Scientist: The target is a phage gp6-like head-tail connector protein from Bacillales: MNSDIITDELLEEFKDRMKISHSAEDESLKKLLFESYEELQDMCGEFSLETSVTGKGLVMERSRYVYNDATEFFEANFKTALMRLGFKNYLATRGISDGGEEV

The starting antibody Fv, numbered sequentially along each chain, is: VH: EVQLVESGGGLVQPGGSLRLSCAASGYSISYKTMNWVRQAPGKGLEWVGRIFPLISLAQYSGKFKGRFTISADTSKNTAYLQMNSLRAEDTAVYYCARLKRSSSVKHDVWGQGTLVTVSS VL: DIQMTQSPSSLSASVGDRVTITCRSSQSLSLSSGLNYLEWYQQKPGKAPKLLIYKADNLASGVPSRFSGSGSGTDFTLTISSLQPEDFATYYCFQRKSSPRTFGQGTKVEIK

In silico complex, binder last:
């Protein structure tokens, strides 16, 4: 069901940030990253993980918060960054699908 | 429990204006997209638009030609649909909806709908 | 705008029948990722719509397993494997790939 939108490269980058050196959680971490991507698009509008450096960073930051059971703090701590992503995505939205692909 | 309640529907003359409200409870609208969908009597569903309350910006179906404005007041946890220059073909039940996208939204939530009748 | 065309516009069926409804989009709803941004909604008279299927083939929470979705690209199918009395309703496909979001015209399923 899930796509390969969450690349192995993104997963490894996230694991490095989290200091995770094993593969036992890889499927659950990909699912977490994908859910963070969907959540941020619902919040801030559609964007591409390949081209949005800000969006990719926030996907990993939200995923870090959720992984550490700190989900309730993410939005408040990142409100300014989320608003900035939202405005950027709004200006670009006409060329982006719900899945973040150029159309 | 998440609920959406529309209000503000009624009878209005052609060329008139009306503002619909969508009051949310059980969650904060601040970080979730809110949609408006309408249905003319005996007809199908039609997407009107959506708002991103975080940035207070909205997207619309082009059919409405700038006559409709979607807004949100996060302090009241409420979204609005401002309808201007109303026409007979705008007669419909208007729904607000939080559509499923991420795991934080487990299922779609719709209001009960509010009827707008545009008639002389 | 992406136009969505459902077939048939209406059908009559008996309890226990297998029912198939199709939806065709004027543009592909697929992404290179393999996801299809197509949803199916059920609406009973006097009620708001309810999500049945998201991303073409995922069953929404609380929806009976007799409902299934399939297809990709421009052609999608909703199947009810054994029609039940509570399934008499109107069914809509809905695309979320591009703005504006658009519904199909609906398929009314009636008891024979």

Colleague: All structures and binding outcomes here come from computed predictions of the interface, not from measurements.

Scientist: Does heavy-chain R101Y impair binding?

Colleague: No, predicted binding is about the same, and the parent sequence stays. This CDR-H3 arginine forms salt bridges with target E38, E46 and D98. Tyrosine gives them up but packs against Q41, D42 and E46 and hydrogen-bonds to E46, in a shifted pose. The positive charge seems dispensable.

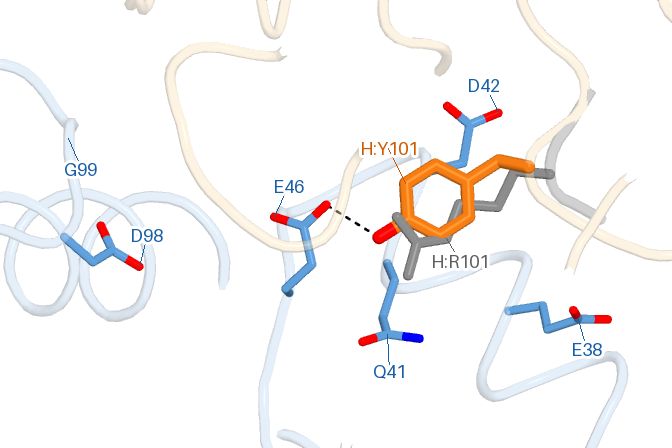
Heavy-chain R101Y near target E38, Q41, D42, E46 and D98, with the old side chain gray, the new one orange and target residues blue. In every panel, a dashed line is a polar contact in that particular model; the text goes by what most predictions agree on, which may be fewer bonds.

Scientist: Does heavy-chain V105L with light-chain S99T/R101W bring about stronger binding than the parent sequence?

Colleague: Yes, stronger binding is predicted, and this becomes the parent sequence. Light-chain R101 in CDR-L3 trades salt bridges with target E46 and D98 for a tryptophan that only grazes E46. The other two positions make no lasting target contact before or after. Heavy-chain Y31 picks up target L82, but the contacts don't really explain the gain.

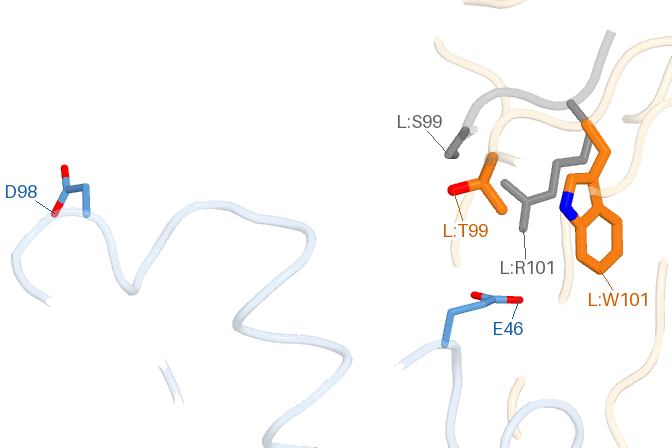
Light-chain S99T/R101W with target E46 and D98.

Scientist: Does heavy-chain S102R/S104H with light-chain S32H leave binding intact?

Colleague: No, predicted binding falls sharply. Both heavy-chain serines hydrogen-bond to target E39 in the parent sequence. R102 makes a salt bridge there but also comes near target R62, which may repel it, while H104 loses contact. Light-chain H32 just brushes target E50, where serine had no stable contact.

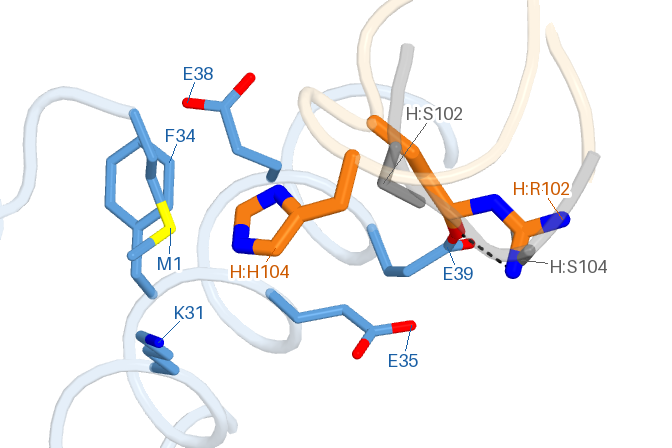
Heavy-chain S102R/S104H near target F34, E35, E38 and E39.

Scientist: Does heavy-chain L54T/S102E/S104A weaken binding?

Colleague: Yes, greatly, in the prediction. L54 in CDR-H2 rests on target K79, L82 and M83. Threonine loses K79 but hydrogen-bonds to the target's M43 backbone. Both serine bonds to target E39 disappear, and the pose shifts. E102 lands against target F34 and E38, plausibly a poor place for another negative charge.

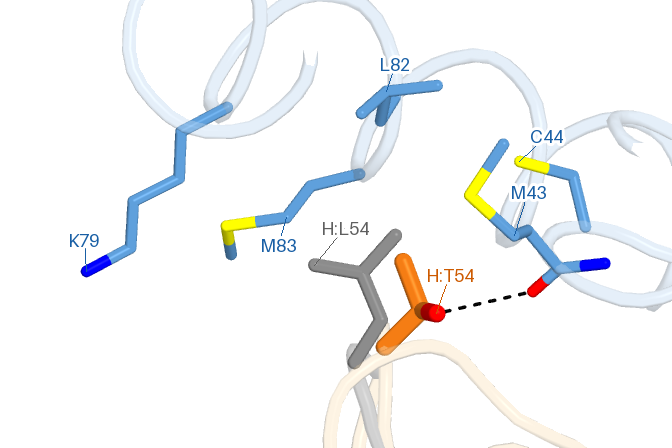
Heavy-chain L54T with target M43, K79, L82 and M83.

Scientist: Does heavy-chain I55V give stronger binding?

Colleague: No, predicted binding weakens. This CDR-H2 isoleucine covers target M83, G86 and F87, whereas valine, one carbon smaller, reaches only M83. As this is the only mutation, it suggests that the position needs enough bulk to extend along the target helix.

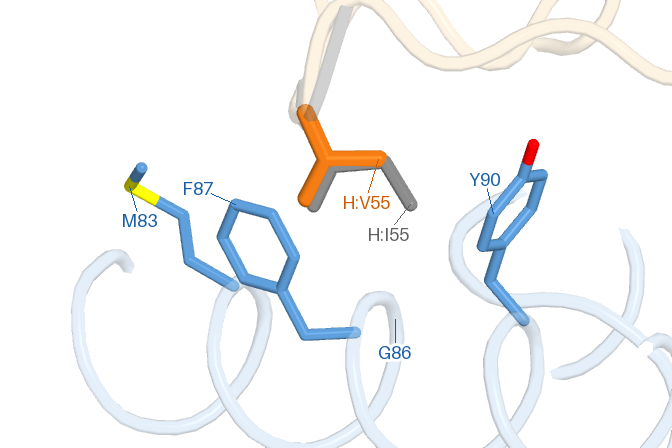
Heavy-chain I55V with target M83, G86 and F87.

Scientist: Does binding survive heavy-chain T33R/A58G/S102T?

Colleague: No, it is predicted to be much weaker. T33 in CDR-H1 hydrogen-bonds to target D42. Arginine instead bonds to the backbone of Q41 and D42 and forms a salt bridge with E46. Position 58 stays marginal to the interface. T102 still touches target E39, but neither it nor heavy-chain S104 hydrogen-bonds there now, which may outweigh the new salt bridge.

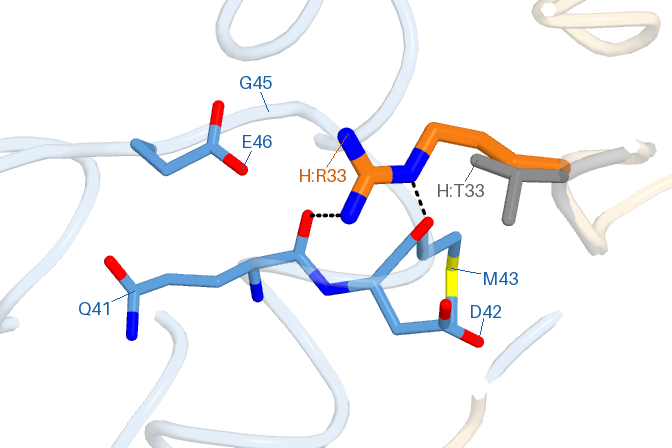
Heavy-chain T33R with target Q41, D42 and E46.

Scientist: Does heavy-chain L54F/R101N with light-chain Y37L impair binding?

Colleague: Yes, modelled binding is worse. F54 contacts the same target residues as leucine, and N101 exchanges salt bridges with target E38 and E46 for a hydrogen bond to D42. In CDR-L1, leucine cannot make Y37's hydrogen bond to target E38. The pose shifts and heavy-chain I55 loses target F87, so no one mutation can be blamed.

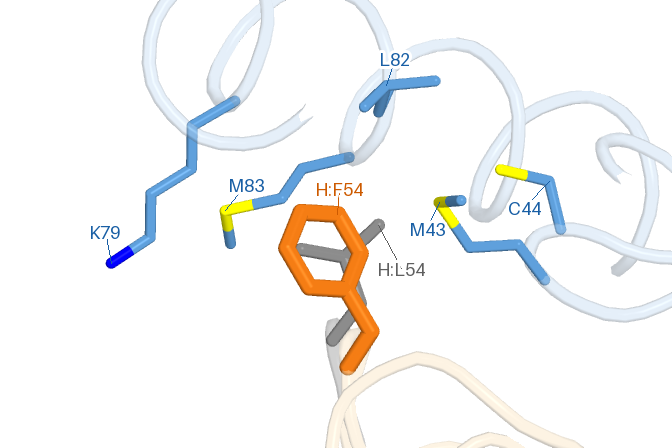
Heavy-chain L54F with target K79, L82 and M83.

Scientist: Does heavy-chain L54D strengthen binding?

Colleague: No, predicted binding is far weaker, and no reliable pose emerges. Leucine lies against target K79, L82 and M83, a largely greasy patch. Burying a carboxylate there would probably cost more than pairing with the lysine could repay.

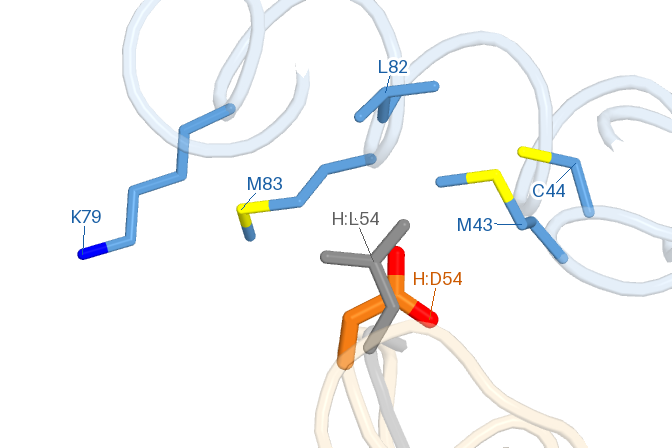
Heavy-chain L54D with target K79, L82 and M83.

Scientist: Does heavy-chain T33N/I55L with light-chain Y37N preserve binding?

Colleague: No, a large loss is predicted. L55 keeps isoleucine's contacts with target M83, G86 and F87. N33 holds target D42 only backbone to backbone, and light-chain N37 loses the bond to target E38. Heavy-chain S102 also gives up packing on target E39 for E38. The polar changes look the likelier cause.

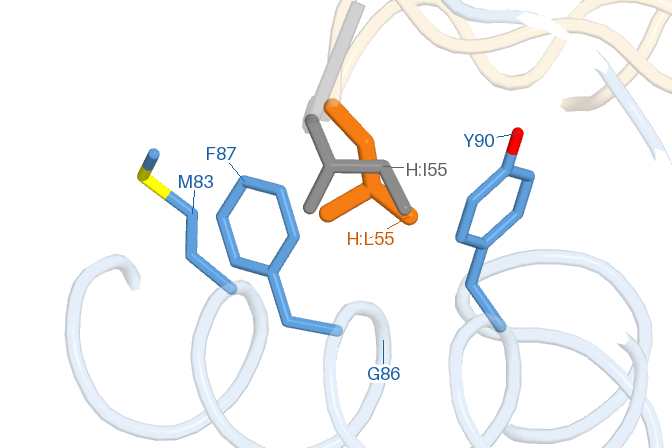
Heavy-chain I55L with target M83, G86 and F87.

Scientist: Does heavy-chain R101N with light-chain S32G/L35Y harm binding?

Colleague: No, predicted binding is about level, and the parent sequence stays. N101 loses the salt bridges and simply packs against target D42. Light-chain Y35 leaves leucine's partner, target F34, for S3, D4 and I5, hydrogen-bonding to the backbone of the last two. Light-chain position 32 has no lasting contact either way. Gains and losses may cancel.

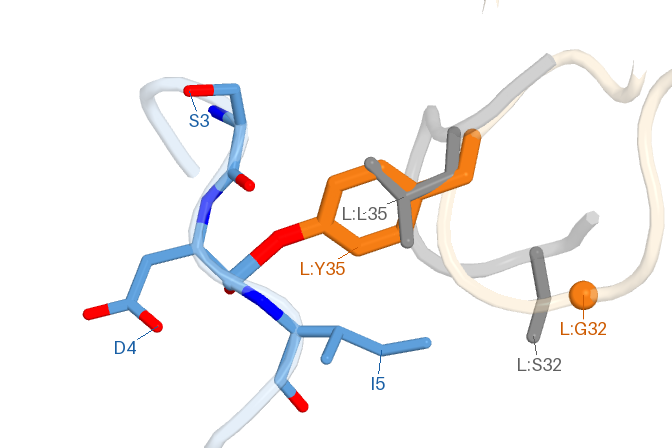
Light-chain S32G/L35Y with target S3, D4 and I5, the old binder laid onto the new pose.

Scientist: Does heavy-chain I55L/Q59E/S104F bind more strongly than the parent sequence?

Colleague: No, the prediction roughly matches it, so nothing is carried forward. L55 keeps target M83 and G86 but not F87, and E59 lies against target Y90 as glutamine does. F104 gives up the hydrogen bond to target E39 and only skims E35 and E39. That bond is apparently not essential, which casts more suspicion on position 102 in the earlier mutants.

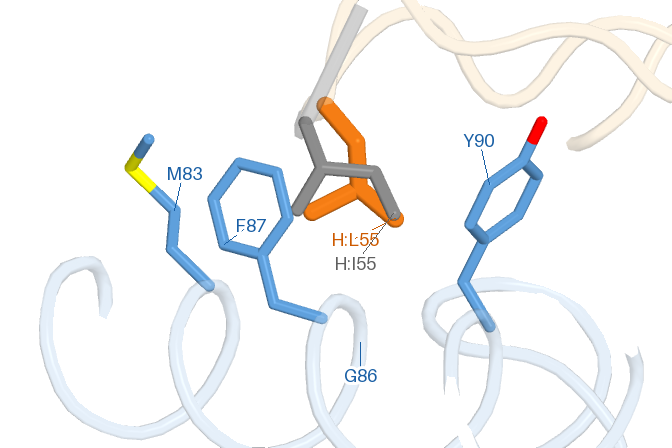
Heavy-chain I55L with target M83, G86 and F87.

Scientist: Does heavy-chain T33S leave binding intact?

Colleague: Yes, and it improves predicted binding, giving a new parent sequence. Serine retains the hydrogen bond to target D42 and adds one between their backbones, while heavy-chain R101 gains packing against target E46. Shedding the methyl group may let the loop settle closer without sacrificing the hydroxyl.

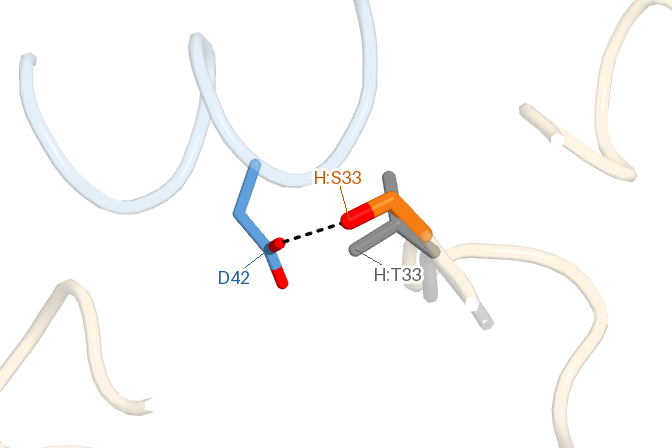
Heavy-chain T33S with target D42.

Scientist: Does heavy-chain Y31W/F52N with light-chain S33D impair binding?

Colleague: Yes, severely in the prediction, with no dependable pose. In the parent sequence, heavy-chain Y31 contacts target M43, E75 and L82, F52 covers target C44 and G45, and light-chain S33 touches target D4 and I5. A bulkier ring, a lost aromatic surface or an acid beside D4 could each contribute.

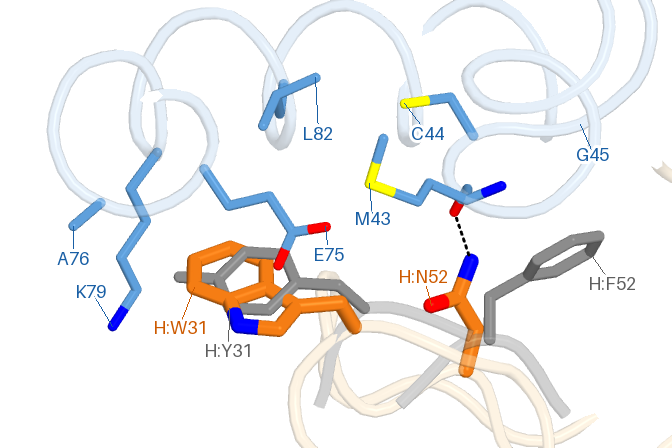
Heavy-chain Y31W/F52N with target M43, C44, G45, E75 and L82.

Scientist: Does heavy-chain K32A/R50L/I55P bring stronger binding?

Colleague: No, predicted binding drops steeply, and the pose is again uncertain. The mutations remove K32's salt bridges with target E39 and E75 and R50's with target E46. Proline also replaces the isoleucine lying on target M83, G86 and F87, and may distort CDR-H2. These effects can't be separated.

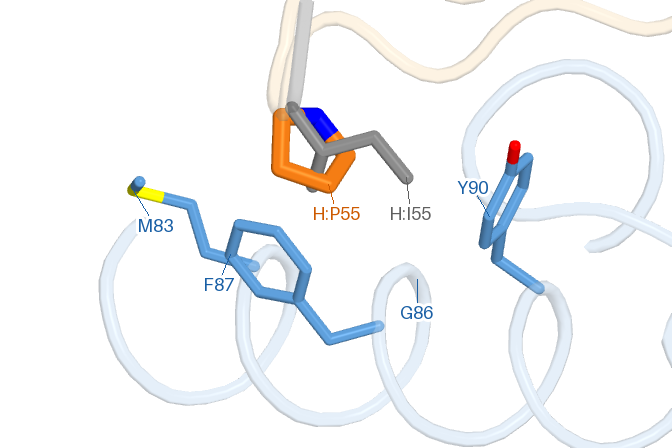
Heavy-chain I55P with target M83, G86 and F87, the mutant laid onto the earlier design's pose.

Scientist: Does binding hold up with heavy-chain I55F/R101Y and light-chain S33K?

Colleague: Yes, it is predicted to improve, and this becomes the parent sequence. F55 keeps target G86 and trades M83 and F87 for C44. Y101 packs against target E38, Q41 and D42 without arginine's salt bridges. Light-chain K33 replaces serine's packing on target D4 and I5 with backbone hydrogen bonds to D4. R101Y alone was neutral in the starting sequence, so the other two may matter more, though neither is tested alone.

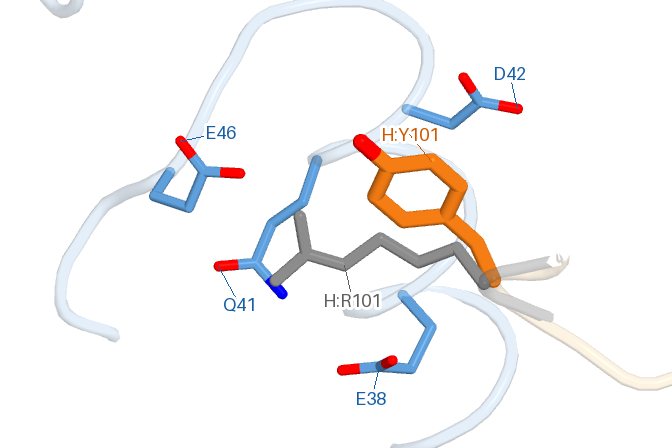
Heavy-chain R101Y with target E38, Q41, D42 and E46.

Scientist: Which design comes out best overall?

Colleague: That last mutant, with a confidently modelled interface and far better predicted binding than the start. It carries heavy-chain T33S/I55F/R101Y/V105L and light-chain S33K/S99T/R101W: VH: EVQLVESGGGLVQPGGSLRLSCAASGYSISYKSMNWVRQAPGKGLEWVGRIFPLFSLAQYSGKFKGRFTISADTSKNTAYLQMNSLRAEDTAVYYCARLKYSSSLKHDVWGQGTLVTVSS VL: DIQMTQSPSSLSASVGDRVTITCRSSQSLSLSKGLNYLEWYQQKPGKAPKLLIYKADNLASGVPSRFSGSGSGTDFTLTISSLQPEDFATYYCFQRKSTPWTFGQGTKVEIK

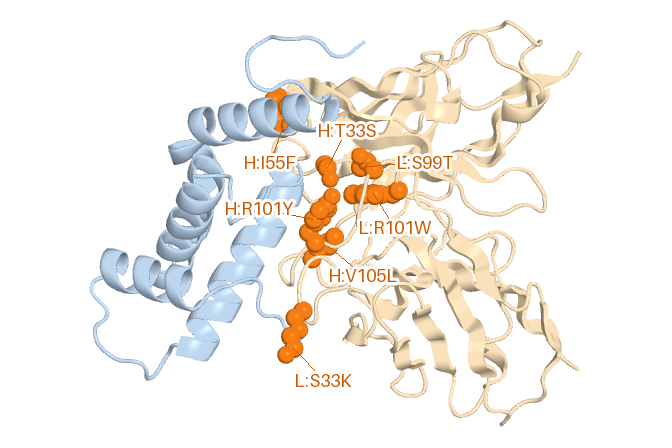
The whole final complex, with the target pale blue, the binder pale orange and side chains that differ from the start as orange spheres.

Scientist: So what does this target want from a binder?

Colleague: The predictions favor a hydrophobic CDR-H2 beside well-placed hydrogen bonds to the acidic helix. In the heavy chain, that means F52 over target C44 and G45, leucine at 54 on L82 and M83, a side chain at 55 large enough to reach G86, and L57 on F87 and Y90. Serine at heavy-chain 33 suits target D42, and serines at 102 and 103 meet target E39 and E35.

The better designs also keep heavy-chain Y31, K32 and R50, and light-chain Y37 and K55 at target E38, although none of these is tested alone. Heavy-chain 101 and 104 appear more forgiving.

The clearest things to avoid are aspartate at heavy-chain 54 and valine at 55. Replacing heavy-chain S102 always accompanies a large predicted loss, though only alongside other mutations. Acidic as this surface is, extra salt bridges don't reliably help, and the predictions favor close fit over added positive charge.